An arginine on one of the target's helices lies at the heart of this site, where the third CDR loops of both chains of the starting antibody Fv meet it. Around it are a tyrosine, several glutamates and a hydrophobic patch. The target is a Verrucomicrobia- and Planctomycetes-restricted protein from Akkermansiaceae.

Target sequence: MEFANCFEDGVELACRKDPRFKADAYDFLRKAMDVATERYACSRSNKHLSAEELYIGCCAHALEEYGPLAKLVLQSWGVRSSEDVGCLVYNLIEVGIFGKQKGDSQDEFAGLPSMEKILDEPYCPEEQDGCRAQG

Starting design: VH: EVQLLESGGGLVQPGGSLRLSCAASGLTSLLYIDTWVRQAPGKGLEWVSGIDEFFGKTYYADSVKGRFTISRDNSKNTLYLQMNSLRAEDTAVYYCAKQDLIPLDFNYWGQGTLVTVSS VL: DIQMTQSPSSLSASVGDRVTITCRSSQGIKTFLAWYQQKPEKAPQSLIYASSKLKSGVPSRFSGSGSGTDFTLTISNLQPEDFATYYCQQGRTLLATFGGGTKVEIK

Modelled complex:
């Protein structure tokens, strides 16, 4: 399933232009978009994902795939923050793989809840009360 | 400790309106969706509506779209459900609940408020 | 919509029995399945999350299992306080859906 052009060529170009991120980060993002869509958009008429919905979908996908290692795996690909997720998205917009809606801005990925907190919370080592979502 | 207290339930005629409130206290650093879940007498649980605490985006079950409006007053830490064009099938105990952002299960529930839609 | 089918709708058992409740989803939900206990005229309470993980303070006689589409809740050594209705809930989509419930009556 490809956007506008071949996804693999777009990722190769994005990696050349922005060496902070490995190709694996973009493959992850593609799958995370499916997770976010299932999570947020299946039950509504508007299928557009906000930056926040996509970002939380990324975190959910990472926890699903990598469990307690999610933070380390994402970091190994260069992804440490919601702003890095925004960079991945806009790198793919720049190379023509993703479309941009009017009013969308990369700044929408700033100021979102900490990736480290979201990914670490289920696996907090001390007592695990908050890590077990007990409340 | 987290406490959720619903209010505003009562008896209302079909076609009428009612506004439910849910006052919250004790919550600290967790990310939630503020949610209304209802239970018709003798029946199971049905997700009704949610509002993302951080982003403010709203979500509705198809059964209530266009009739119900969820909102939140952050200064009062209070969740609202405005219910318009009420029908007999809306009769239920309405719970407010905190739905985890991941994995979307419900960690905190209020005690519920009964809404009866009857002539 | 992801439909959740729960069985049986009710059961009767004696103190000390082992009971099993099943829940099936209409499509794959991996391990995003929670179980709740609801006593009469009370709000539901969380028992199990992520299919098999016990909430803090829940007795170890409760256990959950399953992934994909088929899930079970098992109560070993049934106690009088376990008289309640039990619900499963899928957490794959924001619009959560619940099973129809299983009423457990103690003989």
């Amino acid at each position: 399933m490809e956007f506008a052009n071949c996804f693999e060529d777009g990722v190769e170009l994005a990696c050349r232009k922005d060496p902070r991120f490995k190709a694996d980060a973009y493959d992850f993002l593609r799958k995370a978009m499916d997770v976010a869509t299932e999570r947020y958009a299946c039950s509504r008429s508007n299928k557009h994902l906000s930056a926040e919905e996509l970002y939380i979908g990324c975190c959910a996908h990472a926890l699903e795939e990598y469990g307690p290692l999610a933070k380390l795996v994402l970091q190994s690909w260069g992804v440490r923050s919601s702003e890095d997720v925004g960079c991945l998205v806009y790198n793919l917009i720049e190379v023509g793989i993703f479309g941009k809606q009017k009013g969308d801005s990369q700044d929408e990925f700033a100021g979102l809840p900490s990736m480290e907190k979201i990914l670490d919370e289920p696996y907090c080592p001390e007592e695990q009360d908050g890590c077990r979502a007990q409340g | 400790e987290v406490q959720l207290l619903e209010s505003g339930g009562g008896l209302v005629q079909p076609g009428g309106s009612l506004r439910l409130s849910c006052a919250a206290s004790g919550l600290t650093s967790l990310l939630y969706i503020d949610t209304w879940v209802r239970q018709a007498p003798g029946k199971g649980l049905e997700w009704v509506s949610g509002i993302d605490e951080f982003f403010g985006k709203t979500y509705y079950a198809d059964s209530v779209k266009g009739r119900f409006t969820i909102s939140r007053d952050n200064s009062k830490n209070t969740l609202y459900l405005q219910m318009n064009s009420l029908r007999a099938e809306d009769t239920a105990v309405y719970y407010c609940a905190k739905q985890d952002l991941i994995p979307l299960d419900f960690n905190y529930w209020g005690q519920g408020t009964l809404v009866t839609v009857s002539s | 919509d992801i439909q959740m089918t729960q069985s049986p709708s009710s059961l009767s058992a004696s103190v000390g029995d082992r009971v099993t409740i099943t829940c099936r989803s209409s499509q794959g939900i991996k391990t995003f399945l929670a179980w709740y206990q609801q006593k009469p005229e009370k709000a539901p309470q969380s028992l199990i999350y992520a299919s098999s993980k016990l909430k803090s303070g829940v007795p170890s006689r409760f256990s959950g299992s399953g992934s994909g589409t088929d899930f079970t809740l098992t109560i070993s050594n049934l106690q009088p306080e376990d008289f309640a209705t039990y619900y499963c809930q899928q957490g794959r989509t924001l619009l959560a859906t619940f099973g129809g419930g299983t009423k457990v009556e103690i003989k």

All structures and effects described here are predictions from a model, and none has been tested by experiment. Antibody residues carry the prefix VH or VL and are numbered sequentially along each chain, not by an antibody scheme. Residues without a prefix belong to the target.

The first variant is VL F32N, at a CDR-L1 position where the phenylalanine ring rests against E64. The calculation strongly favors it, and it is carried forward. The asparagine only grazes E64, but the antibody shifts, so that VH Y59 meets C42 and S43 and VH K65 hydrogen-bonds to the C42 backbone. A polar amide is probably a better neighbor for a carboxylate than a nonpolar ring is, though the repositioning may also contribute.

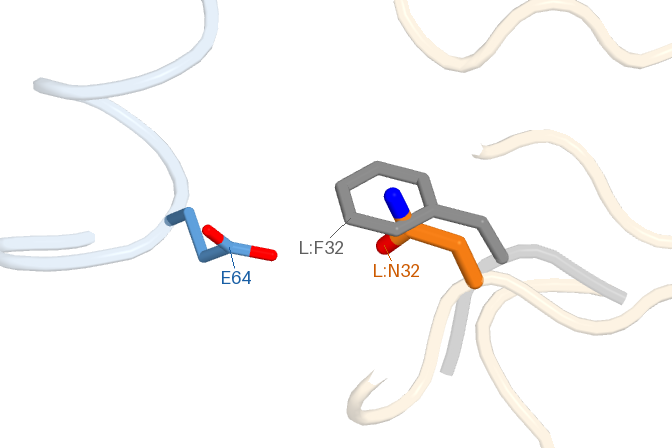
VL F32N beside E64, with the old side chain in gray, the new one in orange and the target in blue. Dashes in these pictures mark polar contacts in a single prediction; the text follows the consensus of the predictions, so the two can differ.

VH G56K is next combined with VL R92L. The CDR-H2 glycine has no lasting contact with the target, while the CDR-L3 arginine lies against E38 and forms salt bridges with E38 and E64. The modelled interface improves, and both substitutions are kept. The leucine still touches E38, and the lysine finds no steady partner. In a shifted pose, VH F54 gains E52 and I56, and VH F55 exchanges L112 and P113 for Y40. The arginine's salt bridges thus appear dispensable, but neither substitution can be credited alone.

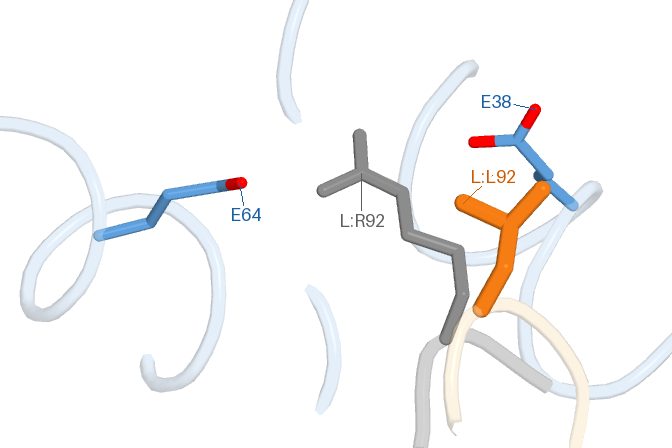
VL R92L with E38 and E64.

VH L101S alters a CDR-H3 residue that makes backbone hydrogen bonds to R39 and Y40. It scores far below the best design so far, and the model cannot place the antibody reliably. Serine could make the same backbone bonds, so the leucine side chain probably fills space or shapes the loop in a way that supports them.

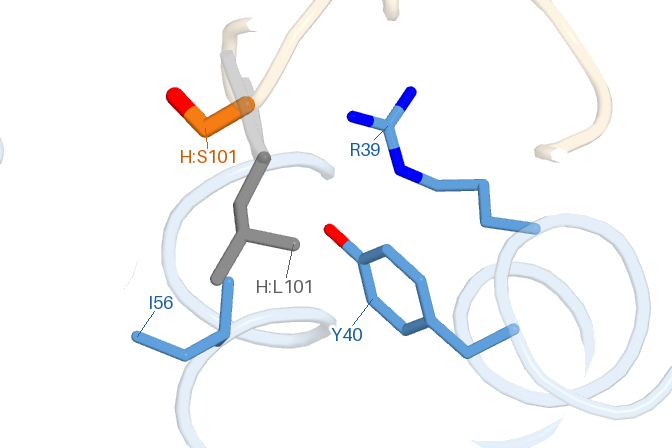
VH L101S overlaid on the earlier design's pose, near R39, Y40 and I56.

Another variant pairs VH F55L with VL G91A. The CDR-H2 phenylalanine spans Y40, E52, E53 and I56, and the CDR-L3 glycine just brushes R39. The pair is disfavored. Of the ring's partners the leucine retains only E52, and the alanine makes no persistent contact. The antibody moves, adding contacts through VH Y59 but losing the backbone bond from VH L101 to Y40. A broad, flat ring may cover this surface better than leucine does.

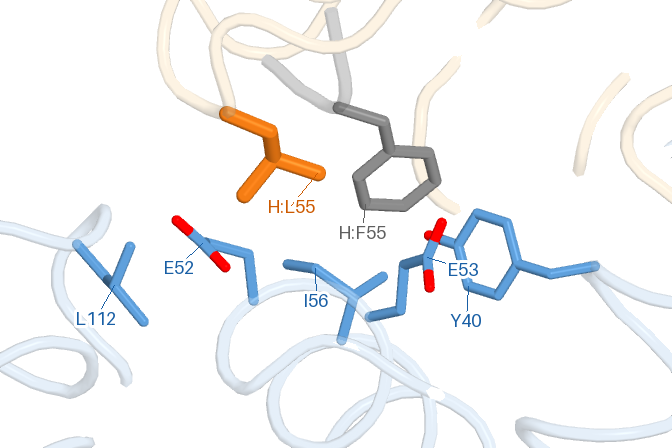
VH F55L among Y40, E52, E53, I56 and L112.

In VH F55L/I102L, the same ring is replaced along with the CDR-H3 isoleucine that sits on the helical patch of I56, C59 and A60. This is predicted to destabilize the complex considerably. VH L55 lacks the contact with I56, whereas VH L102 keeps the patch and extends to L63. Elsewhere, VH L101 loses its bond to Y40, and CDR-L3 lets go of C42 and S43. The altered side-chain shapes may fit locally while disturbing the neighboring loops.

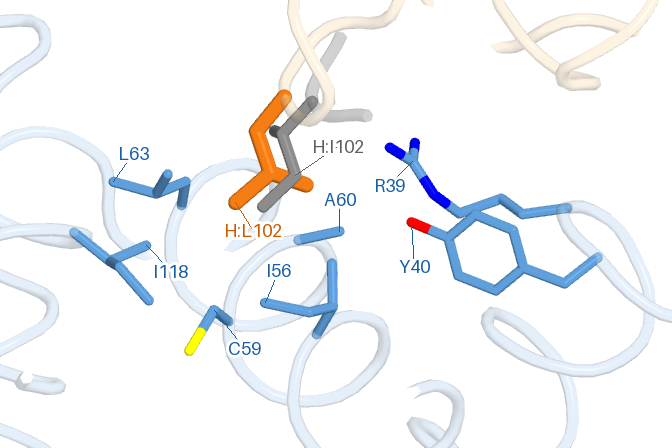
VH I102L with I56, C59, A60 and L63.

VH K57D/I102T is tested together with VL T31V. VH K57 forms a salt bridge with E53 but lies near the like charge of R44, VH I102 occupies the hydrophobic patch, and VL T31 has no regular partner. The variant is heavily disfavored, and no dependable binding geometry emerges. Aspartate could repel E53 and threonine would bring a hydroxyl to a nonpolar surface, although the effects cannot be separated.

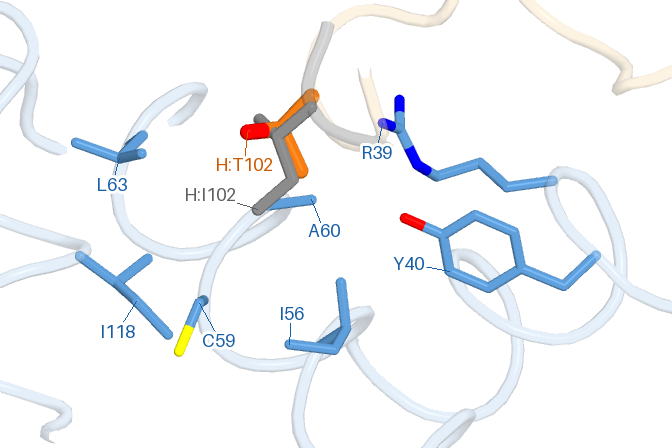
VH I102T superposed on the earlier design's pose, beside I56, C59, A60 and L63.

VL N32Y replaces the asparagine that lightly touches R39 and E64. It scores about level with the best design so far, and the asparagine stays. The tyrosine leans on R39 and hydrogen-bonds to the A60 backbone, while VL T31 gains a hydrogen bond to E64. Losses, including the salt bridge from VL K30 to E64, seem to offset these gains. Since a ring is tolerated here, the original phenylalanine's drawback was more likely its lack of a polar group than its size.

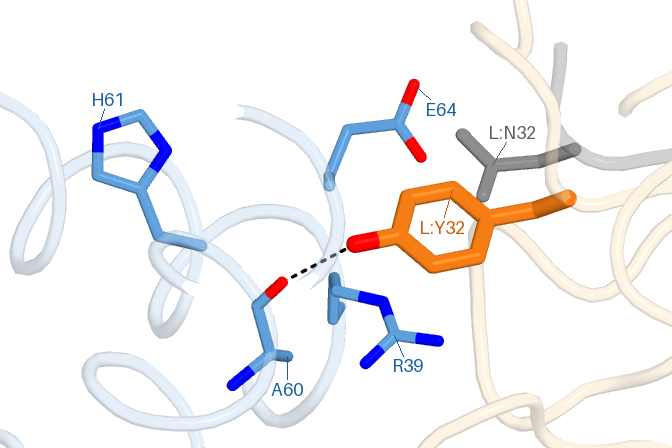
VL N32Y with R39, A60, H61 and E64.

VH L101V with VL L95S changes both the leucine whose backbone bonds to R39 and Y40 and the CDR-L3 leucine lying against S43. The result falls far below the best design so far, with no well-defined pose. Valine is hydrophobic but shorter than leucine and branched nearer the backbone, so hydrophobicity alone may not suffice at VH position 101. The VL substitution could also be responsible.

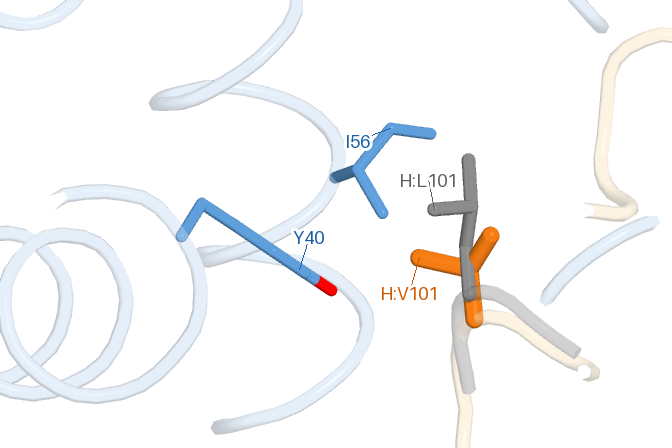
VH L101V placed on the earlier design's pose, next to Y40 and I56.

VH L31I/I102L exchanges isomers at the CDR-H1 contact with P113 and I118 and at the CDR-H3 contact with I56, C59 and A60. The calculation strongly disfavors it and yields no trustworthy arrangement of the complex, so contacts cannot explain the result. Because size and hydrophobicity hardly change, branching presumably matters at one or both positions.

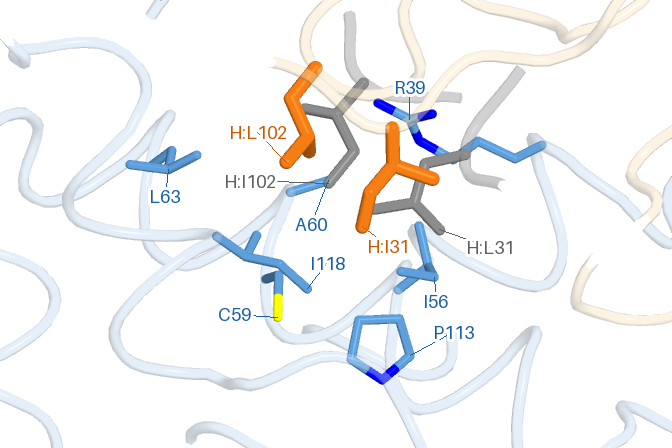
VH L31I/I102L with I56, C59, A60, P113 and I118.

The next variant joins VH F54G to VL T93V. The phenylalanine contacts E52, I56, L112 and P113, and the threonine touches E38 and C42. The modelled interface deteriorates sharply. Glycine holds none of the ring's contacts, valine keeps only E38, and the adjacent VH F55 comes away from Y40 and E53. Removing an entire side chain from a largely nonpolar surface is a plausible cause, though it is not tested alone.

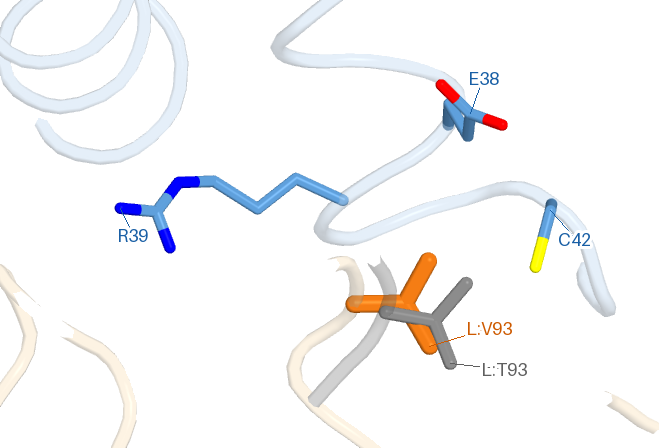
VL T93V with E38, R39 and C42.

VH F54L/F55L with VL L94V replaces both CDR-H2 rings, which share E52 and I56, and a CDR-L3 leucine that touches Y40 and bonds backbone to backbone with R39. This combination scores below the best design so far. VH L54 retains I56 and P113, VH L55 loses I56, and VL V94 preserves the leucine's interactions. As the pose shifts, the bond from VH L101 to Y40 again disappears, a recurring loss that suggests the VH F55 ring helps to seat CDR-H3.

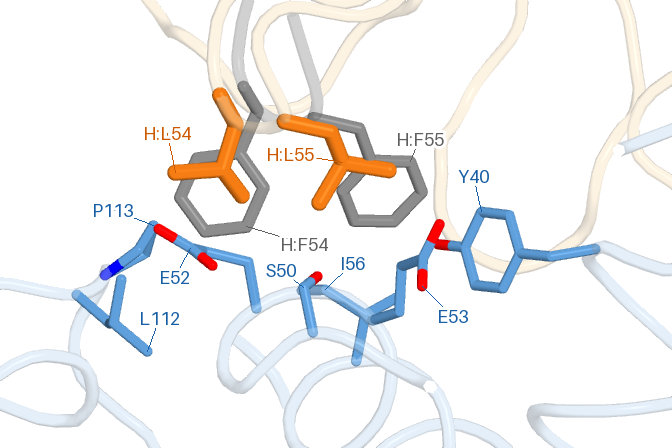
VH F54L/F55L with Y40, E52, E53, I56, L112 and P113.

VL L94V is then combined with VH F55L/I102L, changing residues that rest on Y40, I56 and their neighbors. A large destabilization of the complex is predicted. The valine again keeps R39 and Y40, but neither new leucine reaches I56, and VH L102 lies on A60 and L63 instead. VH L101 also loses its bond to Y40. Both variants that join VH F55L to VH I102L fare worse than those with VH F55L and the isoleucine intact, which points to a preference for isoleucine's shape.

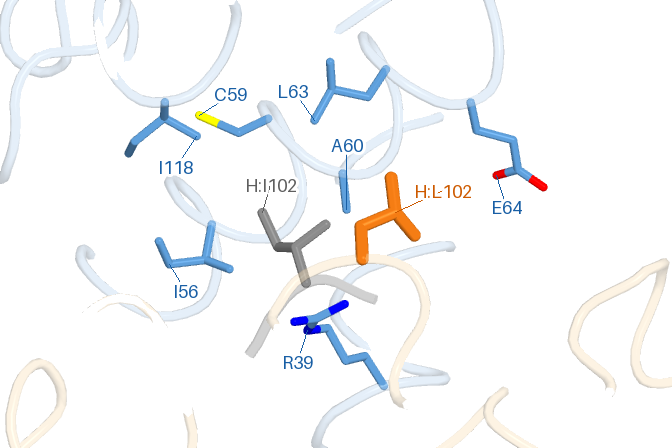
VH I102L near I56, C59, A60, L63 and E64.

VH F54L is also tried with VL K30R/L94V. Beforehand, the ring covers E52, I56, L112 and P113, the CDR-L1 lysine pairs with E64, and the leucine meets R39 and Y40. The variant is favored and becomes the best design so far. VL R30 forms salt bridges with E38 as well as E64, VH L54 gives up only L112, and VL V94 keeps the backbone bond to R39. VH I102 leaves C59 but gains a backbone bond to R39, and VL K53 hydrogen-bonds to Y123. Arginine's broad guanidinium group may suit the nearby glutamates better than lysine's amine, although its contribution is not isolated.

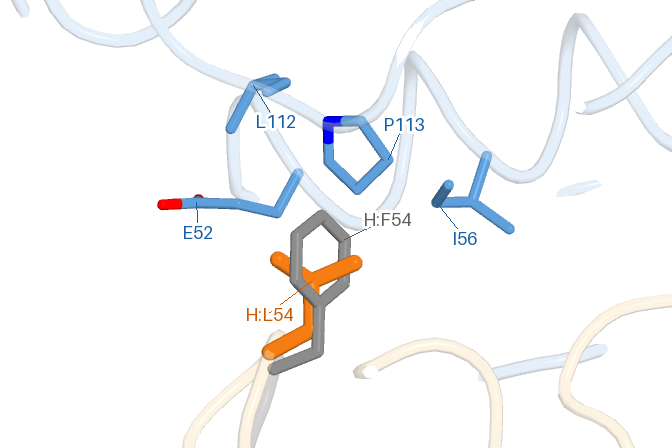
VH F54L with E52, I56, L112 and P113.

On this background, VH I102L is combined with VL R30S/T93S. The isoleucine engages R39, I56 and A60, the arginine links E38 and E64, and the threonine touches C42. The variant scores far lower, and the antibody's placement becomes uncertain. Serine cannot replace the arginine's charge or reach, and the result agrees with the other variants containing VH I102L, so there may be several causes.

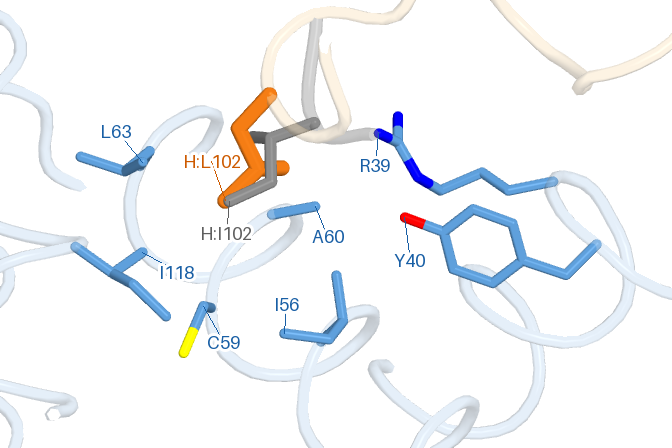
VH I102L laid over the earlier design's pose, with R39, I56, A60 and L63.

VH K57S/P103K with VL V94N replaces the lysine paired with E53, a CDR-H3 proline that skims R39, and the valine whose backbone bonds to R39. The modelled interface deteriorates. The serine has no stable partner, VH K103 forms a salt bridge with E121, and VL N94 hydrogen-bonds to S43 in place of R39. The antibody shifts, breaking the hydrogen bonds from VL N32 to E64 and from VL K53 to Y123. The new polar contacts apparently do not make up for those displaced.

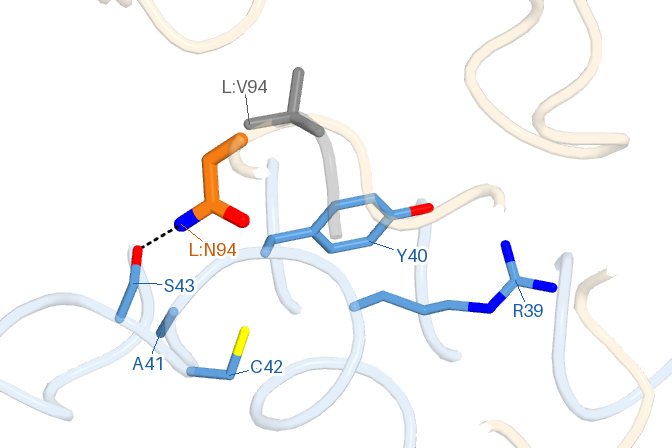
VL V94N with R39, Y40, C42 and S43, the earlier antibody overlaid on the new pose.

The best design overall carries VH F54L/G56K and VL K30R/F32N/R92L/L94V. It scores far above the starting design, and its interface is predicted with confidence.

Final design: VH: EVQLLESGGGLVQPGGSLRLSCAASGLTSLLYIDTWVRQAPGKGLEWVSGIDELFKKTYYADSVKGRFTISRDNSKNTLYLQMNSLRAEDTAVYYCAKQDLIPLDFNYWGQGTLVTVSS VL: DIQMTQSPSSLSASVGDRVTITCRSSQGIRTNLAWYQQKPEKAPQSLIYASSKLKSGVPSRFSGSGSGTDFTLTISNLQPEDFATYYCQQGLTVLATFGGGTKVEIK

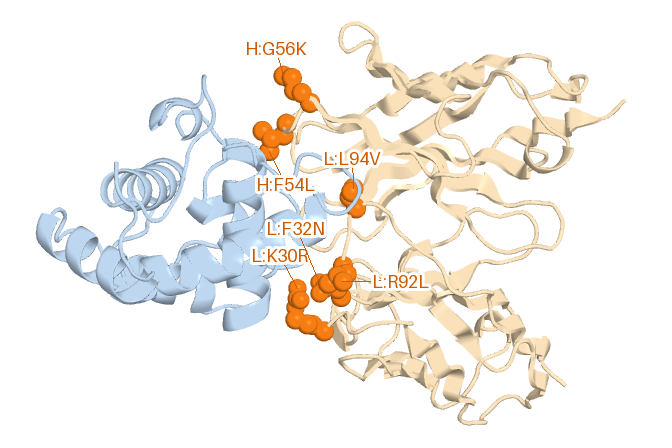
The final complex, with the target in pale blue, the antibody in pale orange and side chains that differ from the start as orange spheres.

Against this target, the predictions favor a binder that surrounds R39 with backbone hydrogen bonds, here from VH L101, VH I102 and VL V94, and covers the adjoining surface with well-fitted hydrophobic side chains. These are leucine at VH 101, isoleucine at VH 102 over I56 and A60, phenylalanine at VH 55 across Y40 and I56, and probably leucine at VH 31 against P113 and I118. Leucine can serve at VH 54, as can valine at VL 94. Near E38 and E64, the favored arrangement has arginine at VL 30 and a side chain capable of hydrogen bonding at VL 32, while VL 92 need not be charged.

The calculations argue against shortening VH L101, replacing VH I102 even with its isomer, losing the VH F55 ring or reducing VH 54 to glycine, although only the first rests on a single substitution. They also give little reason to add a peripheral salt bridge or hydrogen bond at the expense of the arrangement around R39.